User: The target is nitrogen regulatory protein P-II from Spirochaetales, possibly one domain of it, and the binder is a nanobody. How does the starting design sit?

Target: MKRMEIILNQSIEEDFSEACRLQSVGAHFTKIPSVQGNGFSGPKKGDGVWPQLNACFVIYCSDAECKKIAAIVNLLRKTYPKEGIACFVAPEDFNAV

Starting nanobody: EVQLVESGGGVVQPGGSLRLSCAASGSSIRDYIMAWYRQAPGKQRELVALILEDGDTDSADSVKGRFTISRVNAKDTVYLQMNSLRPEDTALYYCYMFGIGPRGFLEYWGQGTLVTVSS

Computed backbone of the complex, before any changes:
Amino acid sequence: MKRMEIILNQSIEEDFSEACRLQSVGAHFTKIPSVQGNGFSGPKKGDGVWPQLNACFVIYCSDAECKKIAAIVNLLRKTYPKEGIACFVAPEDFNAV
Amino acid sequence: EVQLVESGGGVVQPGGSLRLSCAASGSSIRDYIMAWYRQAPGKQRELVALILEDGDTDSADSVKGRFTISRVNAKDTVYLQMNSLRPEDTALYYCYMFGIGPRGFLEYWGQGTLVTVSS
């Protein structure tokens, strides 16, 4: 089991969601819309100066599903090369109390 | 115009082998997810195997160990090596190509190549 966090501009949020649907992956996700952030492509704060916002997808998936979602992220990065699309993968953890 | 042309289908005895080819024209396959699907008479189309743009693969449980998908990006061609064929593998086999472009999603299907496994 893997945990993935994908952070991307709201303008490409639908592209990510639909690509996952078409590839039958990422069905079990939590989306945090309208998040602020500061990446290498600049701030996204949703205000008059920095009007854009990000969305964050948290997805728990198998190792095979994780590879498919990462491939979708790579395809999106090639399509939107000026956007900083973050993709973090954490292994299935751990006997924490 | 992107086109996918399958070849290599035919009639083969149980236990035999076939190699399917899918040639793409009008686009490189380099940045695409490629797959083979199949549809038997009276059944829904099902995924057989896929290969990611980086070469990683996955296969349906029903064909694991018998079928191998591969890609040669320099030839814009995807292959399906089918070994130890069984009558239940009889189906129309479709090549599938998926990508994301500036104007949305890019999905392409071939016309299919028929594989018949019978004695």

Advisor: It lies across a mostly helical surface. With each chain numbered sequentially, the nanobody's CDR3 places Phe98, Ile100 and Phe105 on a largely nonpolar target patch around Ala19, Leu22, Leu75 and Leu76. In CDR1, Ile33 covers the target's Ala71 and Leu75, while Asp31 forms a salt bridge with its Lys78. CDR2 faces the target's Lys67 and Lys68. All structures and binding effects here come from computation, not experiment. Each candidate is compared with the reference, the best design so far.

User: What does Asp31Ala + Leu52Gln + Gly101His do?

Advisor: It is predicted to impair binding. Alanine cannot keep the salt bridge to the target's Lys78, glutamine makes the contact with its Lys67 and Ala71 more polar, and histidine adds bulk near its Thr79. No reliable pose emerges, so these explanations are inferences.

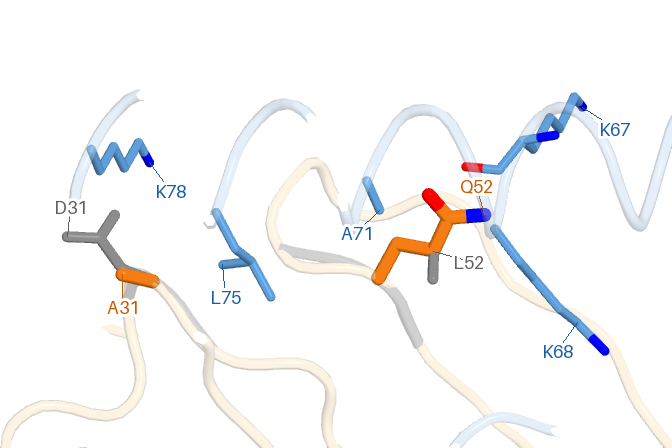
Leu52Gln and Asp31Ala, overlaid on the reference pose near Lys67, Ala71 and Lys78, with old side chains gray, new ones orange and target residues blue. In every panel, a dashed line is a polar contact in that particular model; only those that persist from model to model count as bonds in the text.

User: And Asp31Tyr + Asp56Asn?

Advisor: Predicted binding is reduced, and the placement becomes uncertain. The aspartates pair with the target's Lys78 and Lys67, respectively. Both replacements remove a negative charge, though their costs cannot be separated.

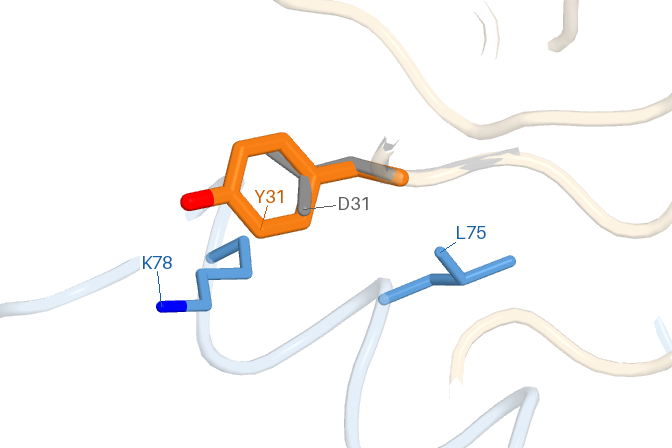
Asp31Tyr beside the target's Leu75 and Lys78.

User: What about Phe98Leu + Ile100Arg in CDR3?

Advisor: The pair is predicted to be damaging. Phe98 spans the target's Ala19, Leu22, Gln23 and Leu75, while Ile100 rests on its Leu75, Leu76 and Thr79. Shrinking one and charging the other plausibly spoils this nonpolar packing, although no dependable pose shows how.

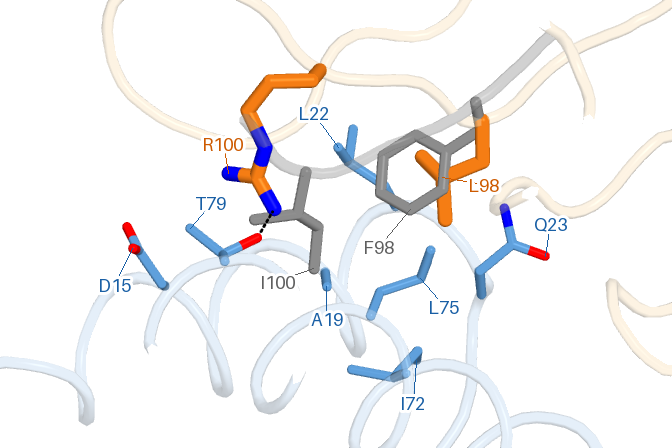
Phe98Leu and Ile100Arg near the target's Leu22, Leu75 and Thr79.

User: How does Met34Leu + Glu53Gln fare?

Advisor: Predicted binding is improved, and this becomes the reference. Glu53 only grazes the target, whereas Gln53 packs against its Ala71 and Leu75 and hydrogen-bonds to Asn74 and the Ala71 backbone. An amide can donate a hydrogen bond to a backbone carbonyl, which a carboxylate cannot. The binder's Glu107 loosens from the target's Leu22. Position 34 makes no steady contact with either side chain, but an indirect contribution remains possible.

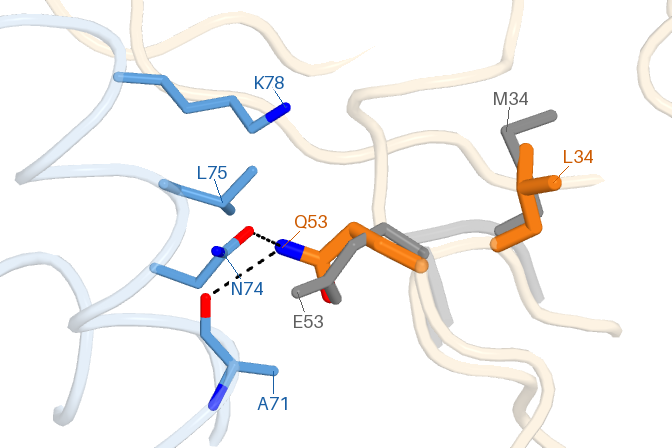
Glu53Gln and Met34Leu, with the target's Ala71, Asn74 and Leu75.

User: What comes of Leu50Phe + Asp58Gln + Phe105Val + Glu107Gly?

Advisor: This is predicted to impair binding severely, leaving no trustworthy pose. In the reference, Leu50 lies against the target's Lys68 and Asp58 pairs with its charge. Phe105 covers the target's Asp15, Glu18, Ala19 and Leu22, and Glu107 is marginal. Losing the salt bridge and much of that cover could both matter.

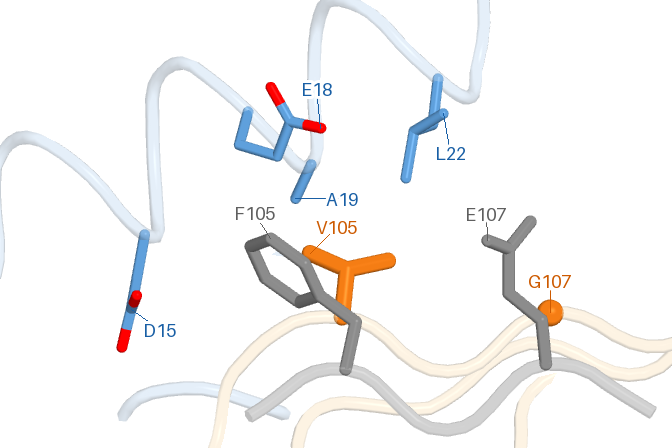
Phe105Val and Glu107Gly by the target's Glu18, Ala19 and Leu22.

User: And Tyr32Trp + Leu50Phe?

Advisor: Predicted binding is reduced. Phe50 still meets the target's Lys68, while Trp32 loses the tyrosine's faint touch on its Leu75. The binder's Gln53, though untouched, loses its hydrogen bonds and its packing against Leu75, suggesting that the larger rings shift the fit nearby.

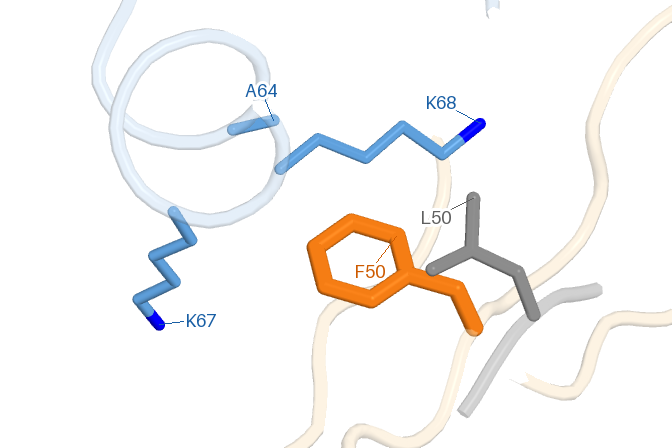
Leu50Phe near the target's Ala64, Lys67 and Lys68.

User: What is the effect of Asp31Glu + Ile100Phe?

Advisor: It is predicted to be highly damaging, with no settled pose. Glutamate keeps the charge facing the target's Lys78 but changes the reach. Ile100 packs against the target's Leu75 and Leu76 while its backbone hydrogen-bonds to Thr79, an arrangement a ring might disturb.

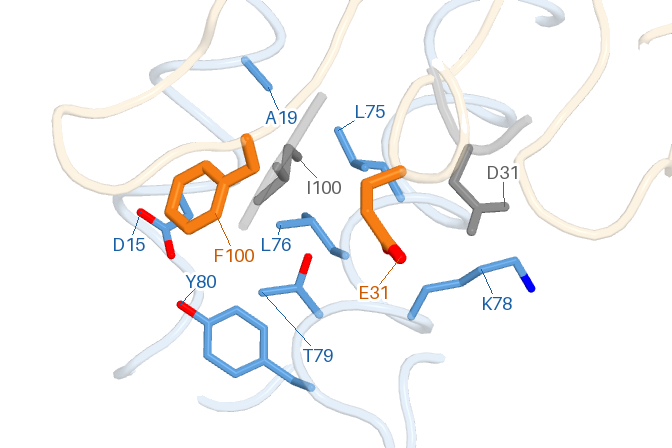
Ile100Phe and Asp31Glu near the target's Leu75, Leu76 and Lys78.

User: How about Ile100Glu + Phe105Tyr?

Advisor: Predicted binding is sharply reduced. Glutamate would bring a charge against the target's Leu75 and Leu76, and tyrosine adds a hydroxyl to the ring lying on its Ala19 and Leu22. Burying polar groups without partners is costly, but the pose is too uncertain to confirm that cause.

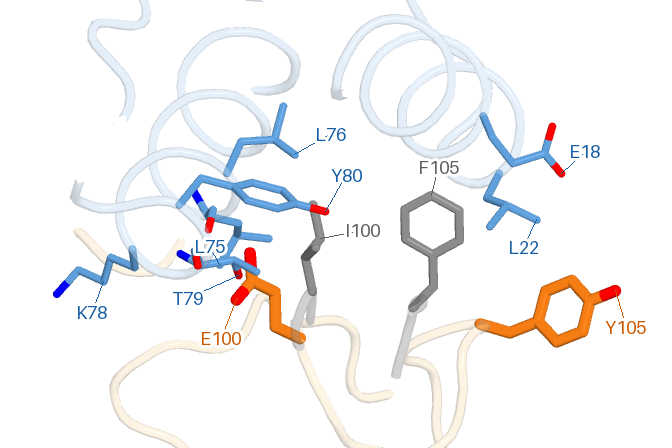
Phe105Tyr and Ile100Glu, overlaid on the reference pose near the target's Leu22, Leu75 and Leu76.

User: What happens with Ile33Leu + Asp58Ile + Phe98Ser?

Advisor: The combination is predicted to impair binding greatly, and no clear placement remains. Leucine reshapes the contact with the target's Ala71 and Leu75, and isoleucine cannot form a salt bridge with its Lys68. Serine would leave most of the ring's space between the target's Leu22 and Leu75 empty.

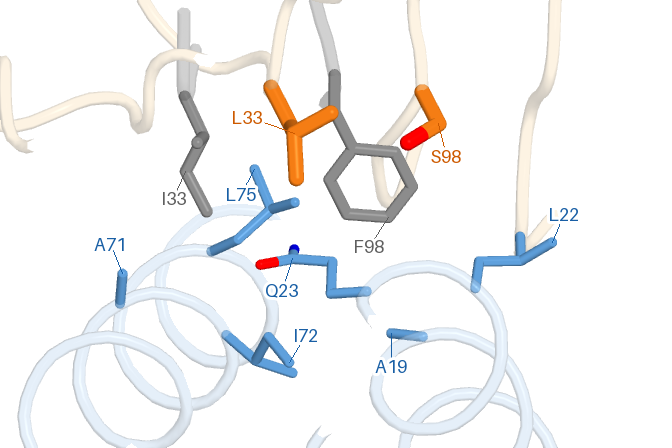
Phe98Ser and Ile33Leu by the target's Leu22, Ala71 and Leu75.

User: And Ile100Val + Phe105Arg?

Advisor: Predicted binding is much reduced, without a credible pose. Valine offers the target's Leu75 and Leu76 less surface. Arginine might seem suited to its Asp15 and Glu18, but Phe105 also covers its Ala19 and Leu22, which probably favor a nonpolar neighbor.

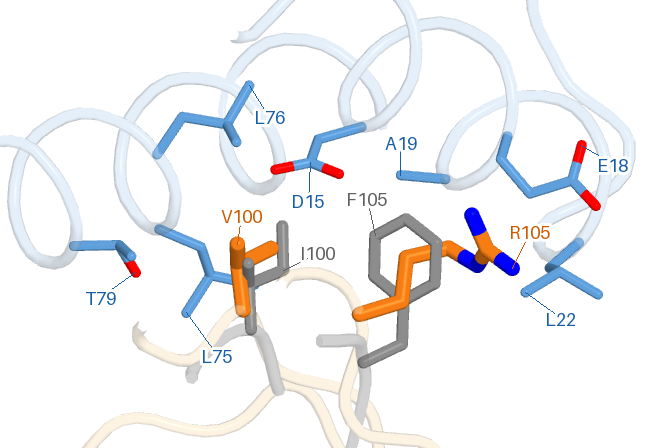
Ile100Val and Phe105Arg near the target's Glu18, Leu22 and Leu76.

User: What about Leu50Ala + Ile100Val + Phe105Val + Glu107Phe?

Advisor: This set is predicted to be very damaging. Smaller side chains replace those resting on the target's Lys68, Leu76 and Leu22, presumably thinning the packing throughout. With the pose unresolved, nothing shows a ring at the binder's peripheral position 107 compensating.

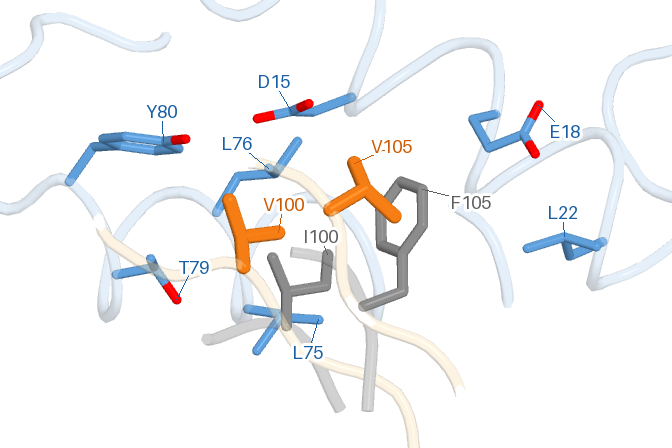
Ile100Val and Phe105Val facing the target's Leu22, Leu75 and Leu76.

User: How does Asp31Glu + Asp56Ser + Ile100Leu + Pro102Ser compare?

Advisor: It is predicted to impair binding, and its placement is doubtful. Asp56 and Pro102 only brush the target's Lys67 and Thr79 in this reference. The other replacements preserve chemistry but alter shape against its Lys78, Leu75 and Leu76, so precise geometry may matter. Removing proline could also loosen the loop.

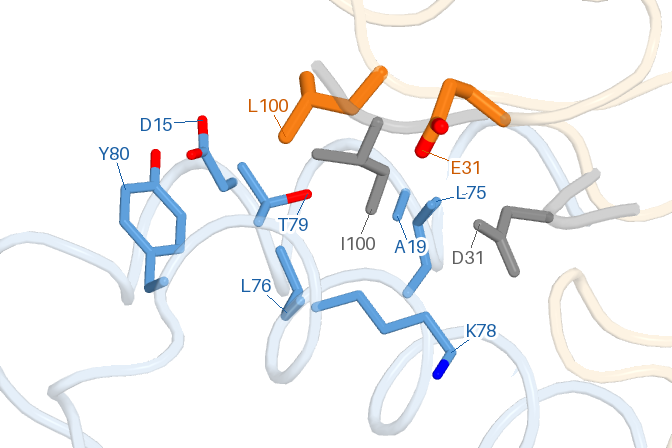
Ile100Leu and Asp31Glu beside the target's Leu75, Leu76 and Lys78.

User: What does Gln53Glu + Tyr96Ala do?

Advisor: Predicted binding is heavily reduced, with no firm pose. Restoring glutamate removes the donor for the target's Ala71 backbone, and alanine cannot keep Tyr96's hydrogen bond to its Gln23. The starting design docks with Glu53, so losing the tyrosine probably contributes.

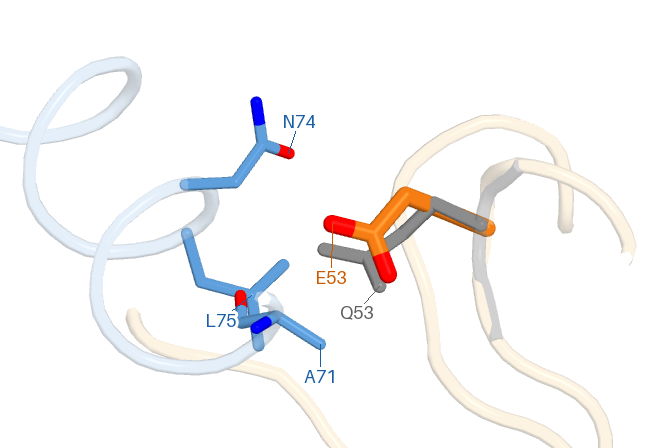
Gln53Glu, overlaid on the reference pose by the target's Ala71, Asn74 and Leu75.

User: And Phe98Leu + Phe105Trp?

Advisor: These are predicted to impair binding strongly. Both phenylalanines lie on the target's Ala19 and Leu22. Shrinking one while enlarging the other apparently fails to preserve the fit, though no reliable structure reveals a gap or clash.

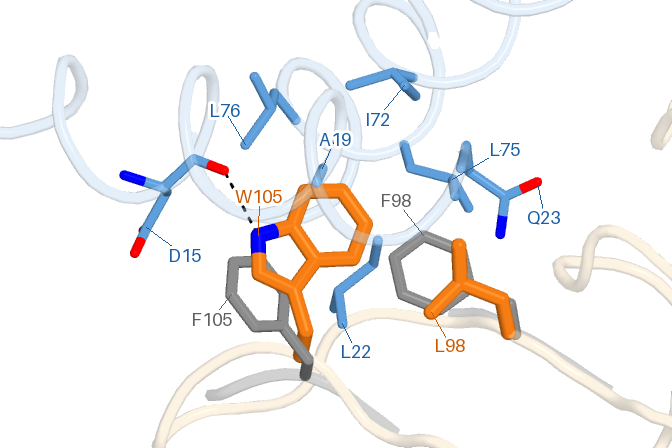
Phe105Trp and Phe98Leu around the target's Ala19, Leu22 and Gln23.

User: What follows from Arg30Leu + Gly99Phe + Ile100Asn?

Advisor: This is predicted to be severely damaging, and the docking is indeterminate. Arg30 has no lasting target contact. Gly99 skims the target's Leu75, where a ring may not fit, and asparagine would put a polar group against its Leu75 and Leu76.

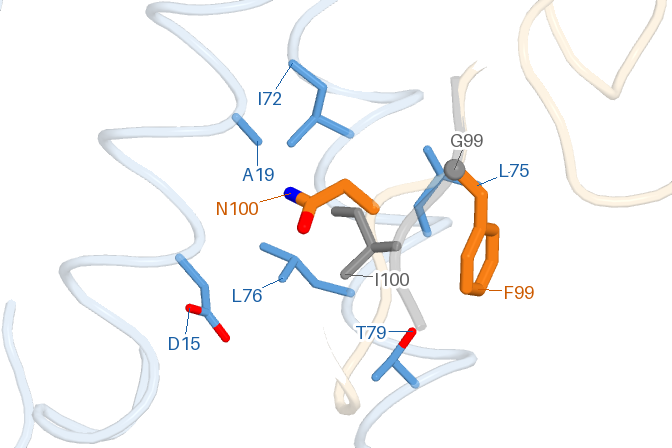
Ile100Asn and Gly99Phe, overlaid on the reference pose near the target's Leu75, Leu76 and Thr79.

User: How about Ile100Gly + Phe105Tyr?

Advisor: Predicted binding is greatly reduced, again without a convincing pose. Glycine removes the side chain covering the target's Leu75 and Leu76 and may loosen the backbone that bonds to its Thr79. Tyrosine's own effect near the target's Leu22 stays unclear, since it again accompanies a replacement of Ile100.

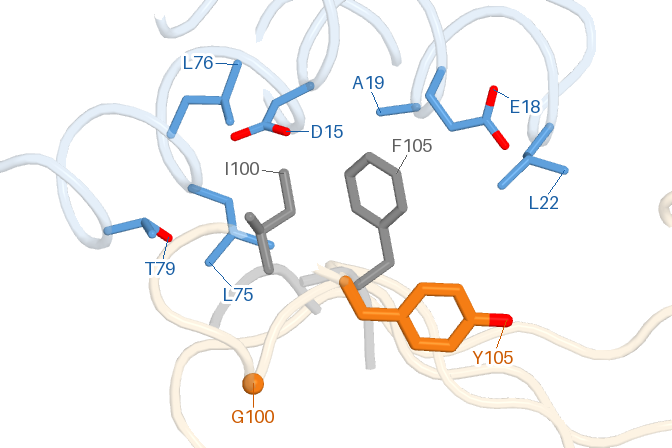
Phe105Tyr and Ile100Gly near the target's Ala19, Leu22 and Leu76.

User: What is the result of Leu50Asp + Asp58Glu + Arg103Gly?

Advisor: It is predicted to be highly advantageous and becomes the reference. Where Leu50 simply packs against the target's Lys68, Asp50 forms a salt bridge. Position 58 gives up its own bridge to that lysine, and as glutamate rests on the target's Ala64. The binder's Leu52 also gains contact with Lys68. Position 103 has no steady contact before or after. Position 50 may be the better site for the acid, but no replacement is isolated.

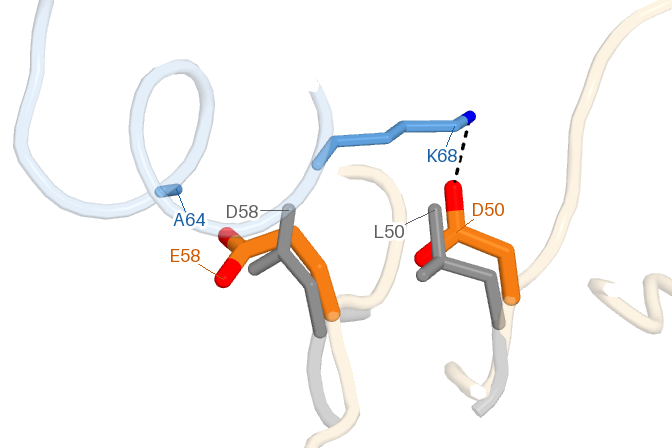
Asp58Glu and Leu50Asp with the target's Ala64 and Lys68.

User: And Arg30Glu + Tyr32Leu + Phe98Leu?

Advisor: Predicted binding is steeply reduced. Glu30 removes a positive charge near the target's Lys78 but gains no steady contact, and Leu32 loses a light touch on its Leu75. Leu98 keeps the target's Gln23 and Leu75 but no longer reaches Ala19 or Leu22. The binder's Gln53, Glu58 and Ile100 also lose packing, suggesting that the ring helps seat the wider interface.

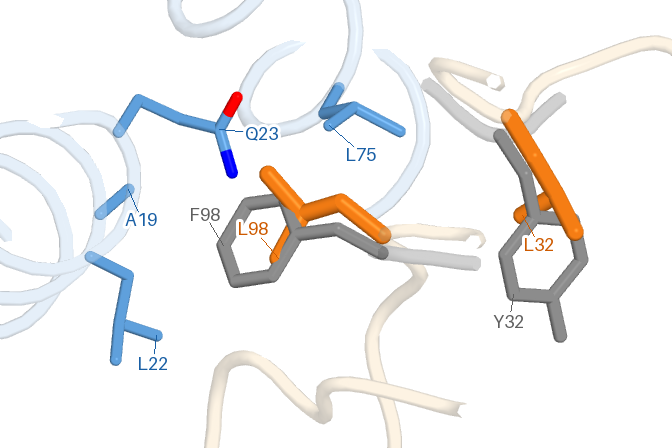
Phe98Leu and Tyr32Leu near the target's Ala19, Leu22, Gln23 and Leu75.

User: What about Leu52Ile + Asp56Asn + Gly104Thr + Phe105Leu?

Advisor: This is predicted to improve binding and becomes the reference. Ile52 keeps the target's Lys67 and Ala71 but releases Lys68. Asn56 still lies against Lys67, without the salt bridge that Asp56 makes in the preceding reference. Leu105 retains the target's Glu18, Ala19 and Leu22, dropping Asp15. Thr104 makes no steady contact, but neighboring Gly103 gains a backbone hydrogen bond to the target's Tyr80. A resettled CDR3 might outweigh the losses, though the contacts explain the gain only partly.

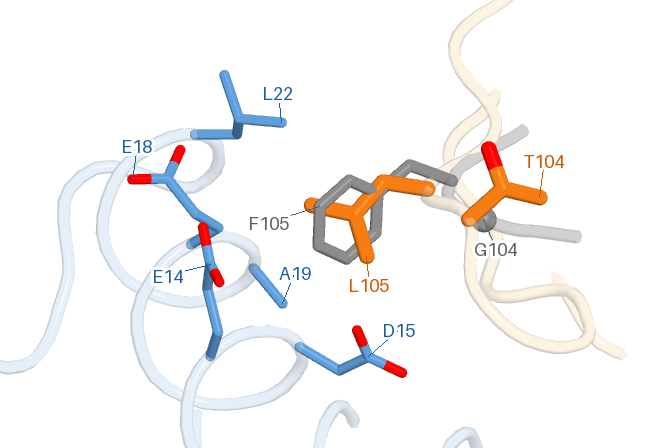
Phe105Leu and Gly104Thr by the target's Glu18, Ala19 and Leu22.

User: Which design is best overall?

Advisor: That last reference, with a confidently modelled interface and predicted binding far better than the start. It carries Met34Leu + Leu50Asp + Leu52Ile + Glu53Gln + Asp56Asn + Asp58Glu + Arg103Gly + Gly104Thr + Phe105Leu.

Final nanobody: EVQLVESGGGVVQPGGSLRLSCAASGSSIRDYILAWYRQAPGKQRELVADIIQDGNTESADSVKGRFTISRVNAKDTVYLQMNSLRPEDTALYYCYMFGIGPGTLLEYWGQGTLVTVSS

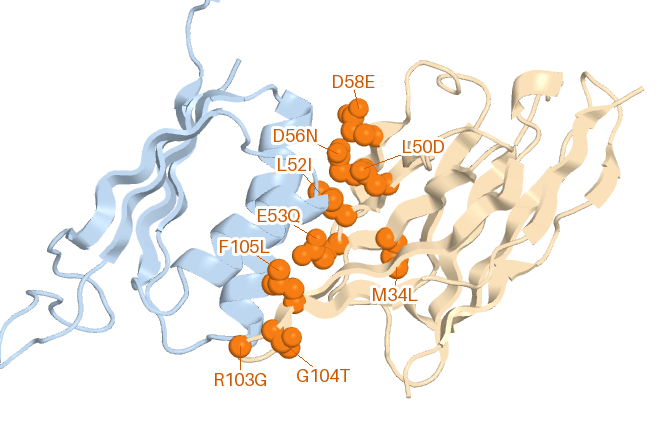
The whole final complex, with the target pale blue, the binder pale orange and side chains that differ from the start as orange spheres.

User: What does this target want from a binder?

Advisor: The predictions favor a closely fitted nonpolar center: the binder's Phe98, Ile100 and Ile33 over the target's Leu75 and its surroundings, with leucine or phenylalanine at 105 against the target's Ala19 and Leu22.

Around that center, they favor Asp31 facing the target's Lys78, Asp50 facing its Lys68, Gln53 bonding to its Ala71 and Asn74, and Tyr96 bonding to its Gln23. Aliphatic packing at 52 and CDR3 backbone bonds to the target's Thr79 and Tyr80 complete the fit, while a charge at 56 appears dispensable.

They argue against shrinking Phe98, putting charged or polar groups on the nonpolar patch, or adding bulk at 32 and 50 together. Every candidate replacing Asp31, Phe98 or Ile100 has reduced predicted binding, even with similar side chains. Because replacements always come in groups, these preferences remain inferences.